Binder substitutions against a Hyphomicrobiales (2Fe-2S)-binding protein

Target, the (2Fe-2S)-binding protein from Hyphomicrobiales: MTIATKTLSLTINDKAVGPIDVPETMMMQDFLYEYLNLTGSRMGCGQGICHACTVVLEKADGSLEEMRTCITGAHWFAGRKVRTVEGQARRDANGAITALSPVQQAFIEHFSFQCGYCTPGFVTGATVLLDQLKRNPVRREALEEVISEALDRHICRCTGYVRYFEAVRDLALRTPGLVKA

Starting minibinder: MSNREKVDRAVELVVKARKGELSEKEKEEAINILYDILHSRENVEIVEKLVKKLKKRLSKEDVELVEEYYSYGGEPGAISAIFVLLHYVLKQ

This is the structural model for those sequences.
């Protein structure tokens, strides 16, 4: 019995992937796990609600968007640039991590990870938020609202939300150009 | 590097971190090994061995914190334990 497949090519973490035959109905989450052994994005609810499965879409204009991989087919990403949590850190030519992303660093410093399972989704959401703030800085009094809007969609039953919020707020205030006086 | 070699090296680097003896190059190495373990399909098995060895080498206080997070069990526990170790390395 043959499962219908279609050829997929895309960029993941700055590396060309494909061409490779992938079932037409495969979700991106399953593609990352089964074809690429990229296990950083987590299956949470499977219904698009909790945002544990998210990755960064790098759009043609250079802006970033958060995408839920459990409800988005792998073929939707054809020809697009994707960054998973594995690709957030800087790496040398041998693939060794030389620096964590500012978001990753902040979450570890603040113990934001409680159980750690939902942390990749919060890294993704915060990364997209910081990109938005670089492009359109907010006044200090609006900061908490903007952080809430970005993070409230991420459900964490391990009571880590407050620490993710505090880490992102601290990082935004310390990073030049994200918050207006 | 084999899984046993990763565990043994990670133990030595974390112990050094808790003594304040980690060089910048060793810090980068520790981060790399810990993230490699974090994202491994075998992470639960690797972390189990890592925690067992660290219990013999770290202070009671440090072991208690690692075990607090490890006690979540399964993959969540293994991942959380790794994040505690990353905190030790980064905070050193």
């Amino acid at each position: 019995m043959t499962i219908a497949t279609k050829t997929l090519s895309l960029t993941i973490n700055d590396k060309a992937v494909g061409p490779i035959d992938v079932p037409e109905t495969m979700m991106m989450q399953d593609f990352l796990y089964e074809y690429l052994n990229l296990t950083g994005s987590r299956m949470g609810c499977g219904q698009g609600i909790c945002h544990a499965c998210t990755v960064v879409l790098e759009k043609a204009d250079g802006s970033l968007e958060e995408m839920r991989t459990c409800i988005t087919g792998a073929h939707w990403f054809a020809g697009r640039k994707v960054r998973t949590v594995e690709g957030q850190a800087r790496r040398d030519a041998n693939g060794a991590i030389t620096a964590l992303s500012p978001v990753q660093q902040a979450f570890i410093e603040h113990f934001s990870f409680q159980c750690g399972y939902c942390t990749p989704g919060f890294v993704t959401g915060a990364t997209v938020l910081l990109d938005q703030l670089k492009r359109n800085p907010v006044r200090r009094e609006a900061l908490e609202e903007v952080i809430s809007e970005a993070l409230d969609r991420h459900i964490c039953r391990c009571t880590g939300y407050v620490r993710y919020f505090e880490a992102v707020r601290d990082l935004a205030l310390r990073t030049p150009g994200l918050v207006k006086a | 590097m084999s899984n046993r070699e990763k565990v043994d090296r990670a133990v030595e680097l974390v112990v050094k971190a808790r003594k304040g003896e980690l060089s910048e190059k060793e810090k980068e190495e520790a981060i790399n090994i810990l993230y490699d373990i974090l994202h491994s399909r075998e992470n639960v098995e690797i972390v189990e061995k890592l925690v067992k060895k660290l219990k013999k080498r770290l202070s009671k206080e440090d072991v208690e914190l690692v075990e607090e997070y490890y006690s979540y069990g399964g993959e969540p526990g293994a991942i959380s334990a790794i994040f505690v170790l990353l905190h030790y390395v980064l905070k050193q």

All structures and binding effects described here are model predictions, and experiments might show something different.

1. R41D reverses the charge of a binder loop residue, Arg41, which hydrogen-bonds to target Asn37 and the backbone of target Tyr33. The substitution is predicted to impair binding, and the starting design remains the incumbent. The variant cannot be placed reliably on the target, but aspartate is probably too short, and lacks the donors, to replace those bonds.

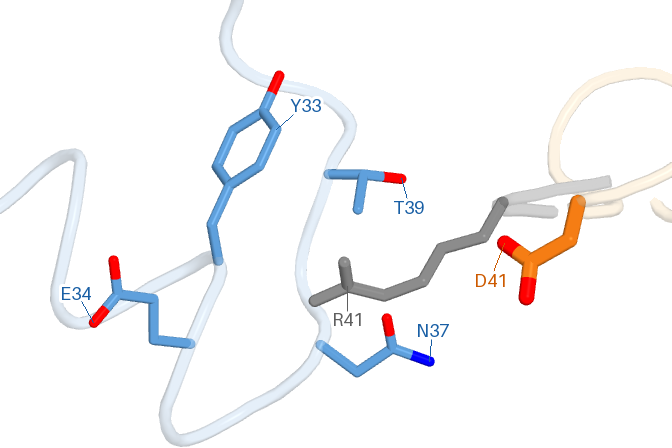
R41D near target Tyr33, Glu34, Asn37 and Thr39, with the old side chain gray, the new one orange and target residues blue. These views use one predicted model apiece and draw its polar contacts as dashes; the description keeps to bonds found in a majority of the models.

2. H87Y alters binder helix 5, where His87 rests against target Phe111 and hydrogen-bonds to the backbone of target Ile108. This variant is predicted to bind far more tightly and becomes the incumbent. Tyr87 gives up the hydrogen bond and packs against both residues, suggesting that the larger ring suits this hydrophobic patch. Contacts also shift elsewhere, including new bonds from binder Tyr35 to the target backbone at Val85 and Glu86.

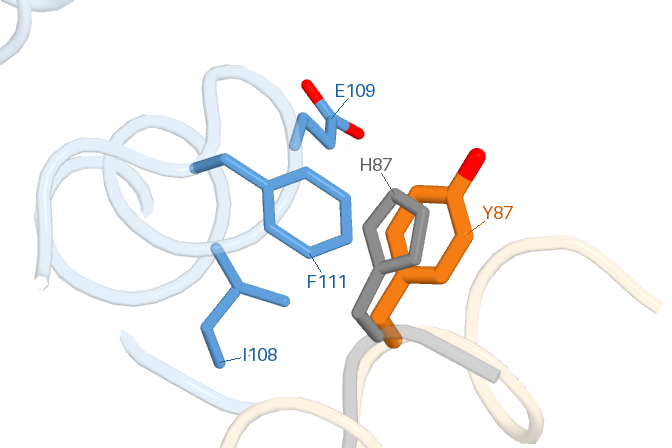
H87Y beside target Ile108, Glu109 and Phe111.

3. Y35S shortens a side chain on binder helix 2. Tyr35 lies against target Glu86, Ala89, Ile97, Leu100 and Gln104, hydrogen-bonding to Gln104 and the backbone of Val85, Glu86 and Ala89. The calculation strongly disfavors the substitution. No dependable pose emerges, though serine presumably leaves most of the ring's space empty.

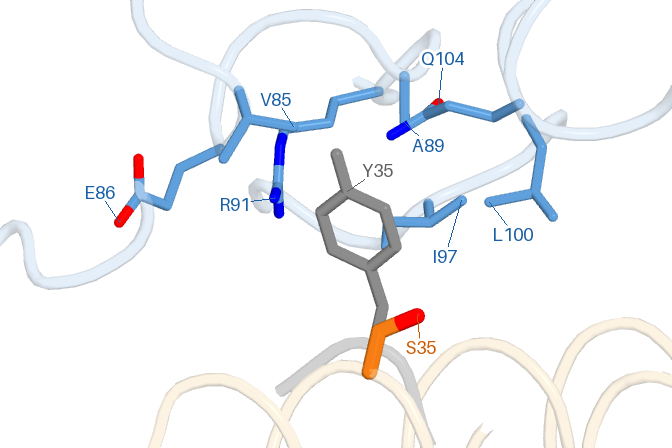
Y35S among target Val85, Glu86, Ala89, Ile97, Leu100 and Gln104.

4. V84G removes the helix 5 side chain with which the binder meets target Phe113. It is predicted to be highly deleterious. The bound arrangement is uncertain, but glycine may both uncover the target ring and destabilize a helix that supplies much of the interface.

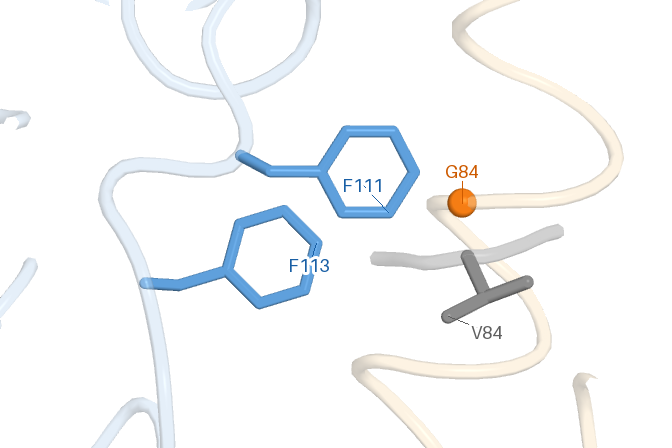
V84G laid onto the incumbent's pose, with target Phe111 and Phe113.

5. E28L replaces binder Glu28, which touches target Thr98 from helix 2. The substitution is predicted to improve binding and joins H87Y in the incumbent. Leu28 touches the same threonine, so the contacts alone do not explain the gain. A nonpolar side chain may sit more comfortably against the threonine's methyl group than a charged one.

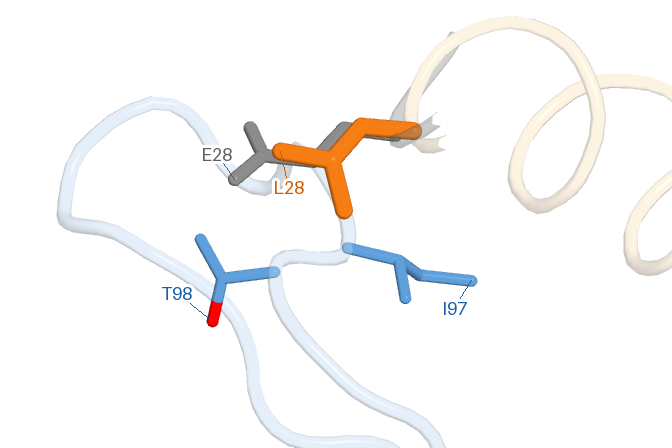
E28L next to target Ile97 and Thr98.

6. F83Y adds a hydroxyl to binder Phe83, a helix 5 residue nestled among target Ile108, Phe113, Gly116 and Thr119. The variant is predicted to bind more weakly. Tyr83 keeps these contacts except Ile108. The likely cost is burying a polar group with no hydrogen-bond partner on the target.

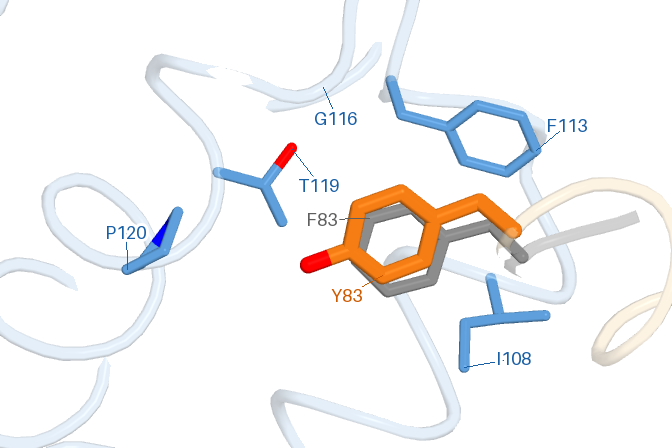
F83Y with target Ile108, Phe113, Gly116, Thr119 and Pro120.

7. I31F puts a ring on binder helix 2 where Ile31 contacts target Leu100. The calculation disfavors it. Phe31 still meets Leu100, and binder Asn32 and Leu90 even gain contacts, so the interface offers no clear explanation.

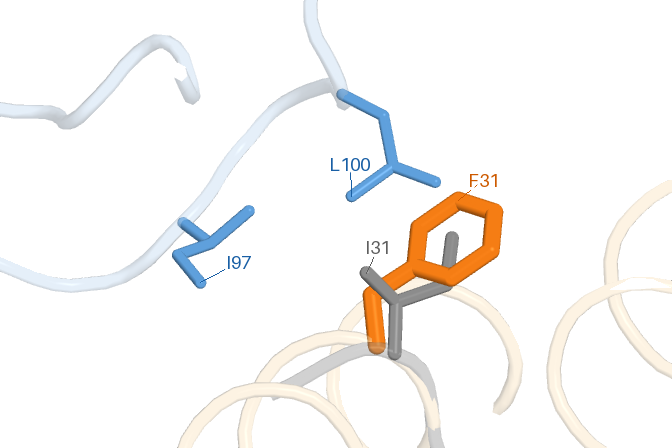
I31F alongside target Ile97 and Leu100.

8. P76Y enlarges binder Pro76, which sits in helix 5 against target Cys115 and Tyr117. This substitution is predicted to diminish binding. Tyr76 reaches no new partner, and binder Tyr35 loses its bonds to target Val85 and Glu86, hinting that the extra bulk shifts how the binder sits.

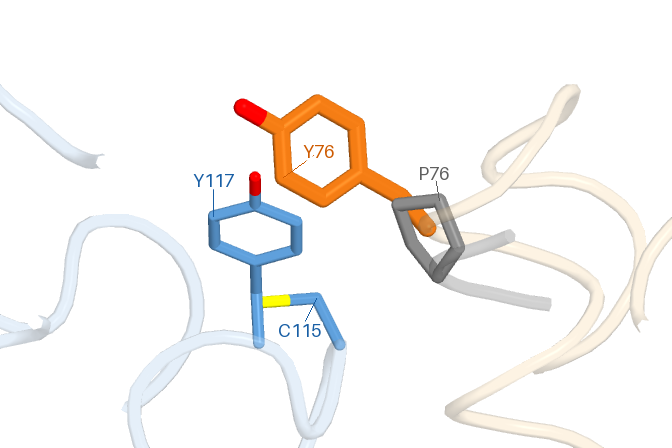
P76Y facing target Cys115 and Tyr117.

9. I79W introduces a large ring into binder helix 5, where Ile79 touches only target Gly116. The change is predicted to be neutral, and the incumbent stands. Trp79 extends to target Arg42 and Tyr117 as well, but binder Glu75 loses its salt bridge to Arg42 and binder Phe83 parts from target Ile108. Gains and losses may roughly cancel.

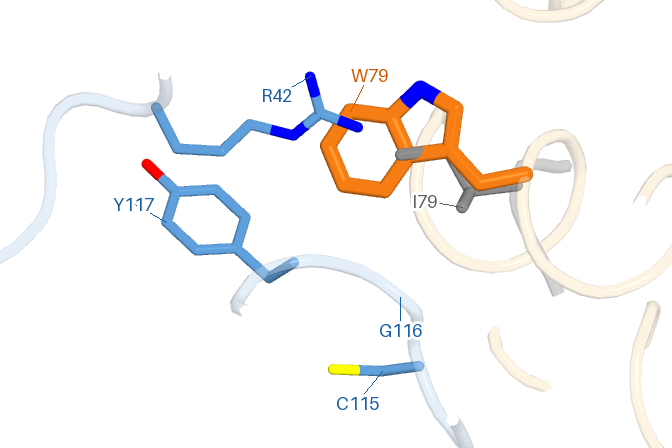
I79W near target Arg42, Cys115, Gly116 and Tyr117.

10. Y72L exchanges the ring of binder Tyr72, which lies on target Gln114 and Cys115 from helix 4, for a smaller aliphatic group. Weaker binding is predicted. Leu72 retains only Cys115, which suggests that this target loop is better covered by a long, flat side chain.

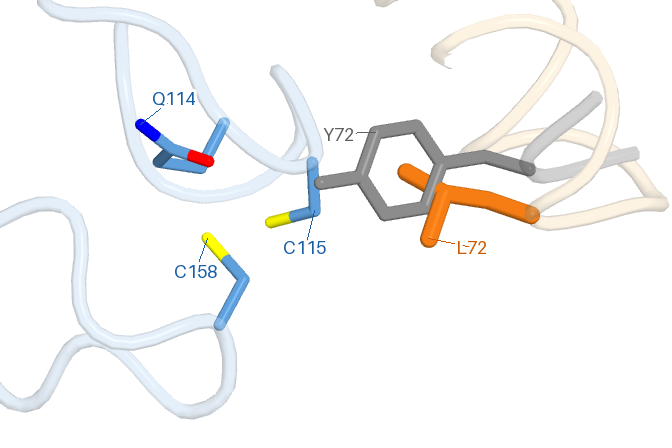
Y72L with target Gln114, Cys115 and Cys158.

11. L38F enlarges binder Leu38, a helix 2 residue that only grazes target Arg42. The substitution is predicted to impair binding severely. Phe38 reaches target Pro120, while binder Tyr35 and Phe83 lose their packing against target Gln104 and Ile108, respectively. The ring may act as a wedge where there is little spare room.

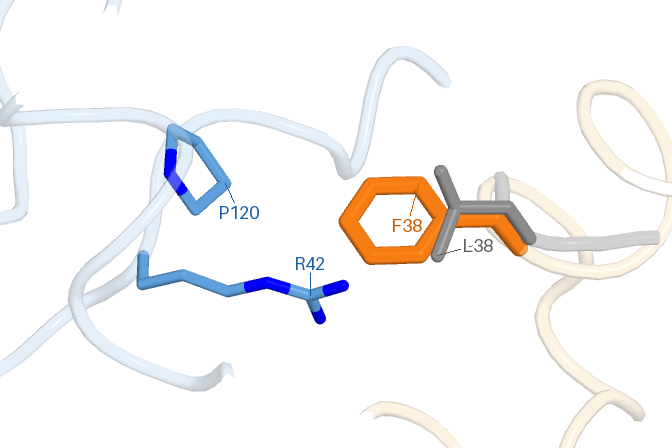
L38F beside target Arg42 and Pro120.

12. Y35M swaps binder Tyr35, with its hydrogen bonds to target Val85, Glu86 and Gln104 and packing that includes Ile97 and Leu100, for a flexible nonpolar residue. Predicted binding is essentially unchanged, and the incumbent keeps tyrosine. Met35 holds only the Ile97 and Leu100 contacts. Set beside Y35S, this implies that covering those hydrophobic residues matters more than the hydrogen bonds.

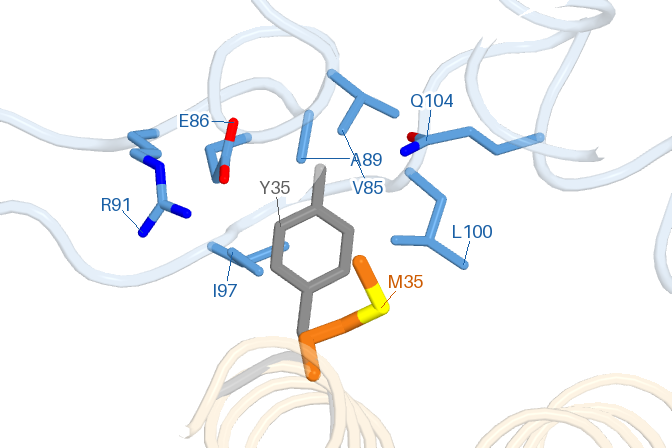
Y35M amid target Val85, Glu86, Ala89, Ile97, Leu100 and Gln104.

13. P76A trims the binder proline that meets target Cys115 and Tyr117. The variant is disfavored by the calculation. Ala76 loses Tyr117 and scarcely reaches Cys115. With tyrosine also disfavored, the site appears to suit proline's compact ring, and perhaps its rigid backbone.

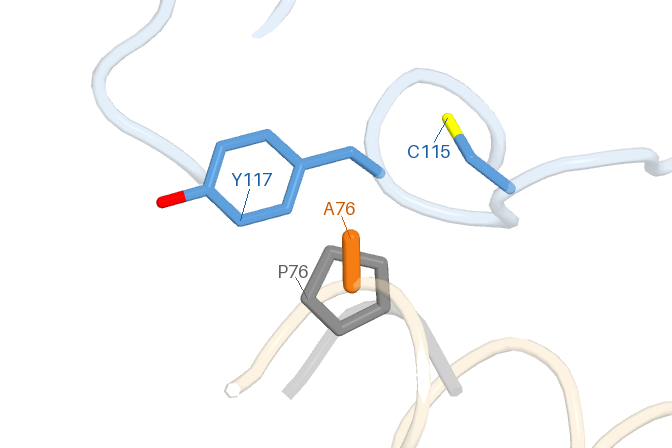
P76A opposite target Cys115 and Tyr117.

14. F83I places a branched aliphatic residue where binder Phe83 contacts target Ile108, Phe113, Gly116 and Thr119. It is predicted to diminish binding sharply. Ile83 touches Phe113 alone. Together with the milder penalty for F83Y, this suggests that the position needs the reach of a ring, preferably an entirely nonpolar one.

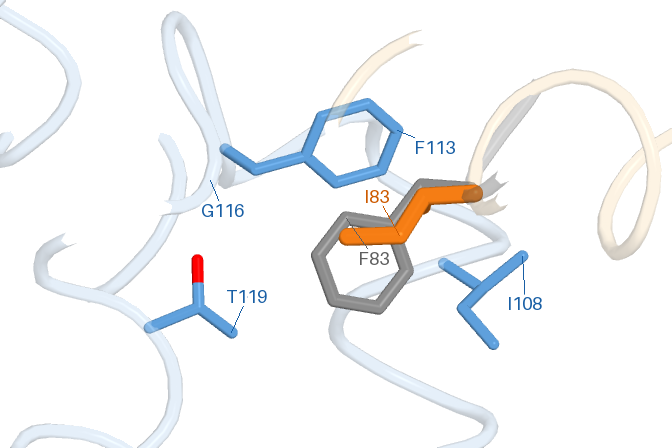
F83I among target Ile108, Phe113, Gly116 and Thr119.

15. I79M gives the binder a longer, unbranched side chain in place of Ile79, whose sole partner is target Gly116. The substitution is predicted to boost binding and is carried into the incumbent. Met79 adds target Arg42, Tyr117 and Pro120, although binder Phe83 slips off target Ile108. Unlike tryptophan, methionine preserves the salt bridge from binder Glu75 to Arg42, so its flexibility probably lets it fill the space at less cost.

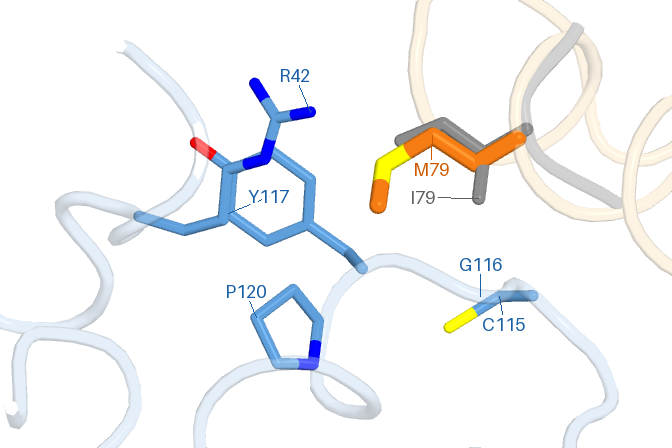
I79M with target Arg42, Cys115, Gly116, Tyr117 and Pro120.

16. S80E brings length and charge to binder helix 5, where Ser80 hydrogen-bonds to the target backbone at Gln114, Cys115 and Gly116. The variant is predicted to bind far more weakly. Glu80 presses against Gln114 and Cys115 and keeps only the bond to Cys115. A carboxylate is probably too large and too costly to bury where a small hydroxyl fits, and a new bond from binder Tyr69 to target Arg163 does not compensate.

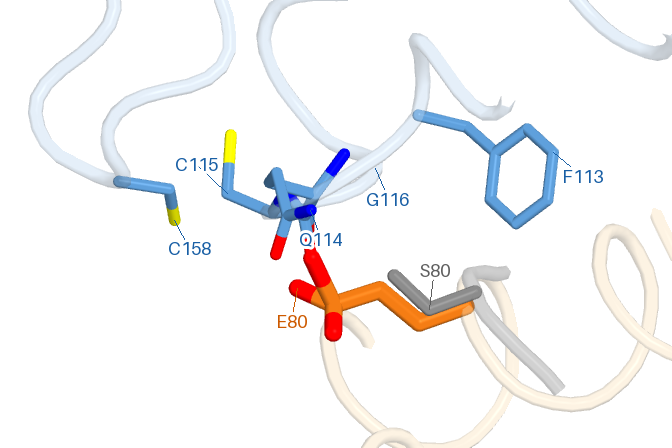
S80E near target Phe113, Gln114, Cys115, Gly116 and Cys158.

The best design overall is E28L/I79M/H87Y. It is predicted to bind far more tightly than the starting design, and its interface is modelled with confidence.

Final sequence: MSNREKVDRAVELVVKARKGELSEKEKLEAINILYDILHSRENVEIVEKLVKKLKKRLSKEDVELVEEYYSYGGEPGAMSAIFVLLYYVLKQ

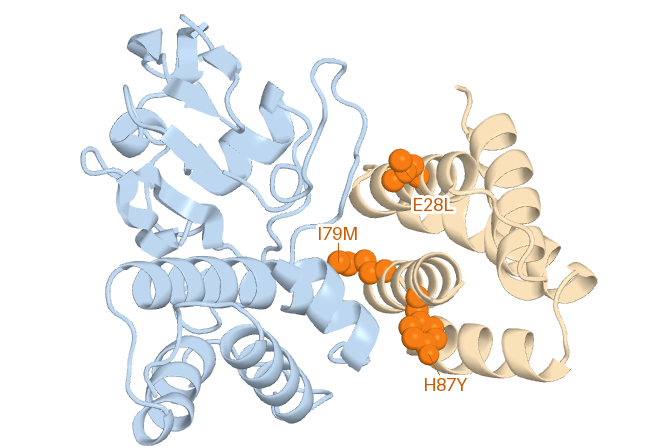
The final complex, with the target pale blue, the binder pale orange and the E28L/I79M/H87Y side chains as orange spheres.

The predictions favor a binder whose helix 5 fits closely along the target from Ile108 to Pro120. On the binder, that means tyrosine at 87, phenylalanine at 83 and valine at 84 for the hydrophobic patch of target Ile108, Phe111 and Phe113. The target loop from Gln114 to Tyr117 is best matched by the binder's small Ser80 hydroxyl, compact Pro76, flexible Met79 and, from helix 4, aromatic Tyr72.

On binder helix 2, the calculations favor a sizeable hydrophobic side chain at 35, tyrosine or methionine, over target Ile97 and Leu100, and leucine at 28 against target Thr98. In the following loop they prefer arginine to aspartate at 41. They argue most strongly against stripping bulk from binder positions 35, 83 or 84, putting glutamate at 80, or adding a ring at 38. Aromatic rings at 31 or 76, alanine at 76, leucine at 72 and a hydroxyl at 83 are also disfavored.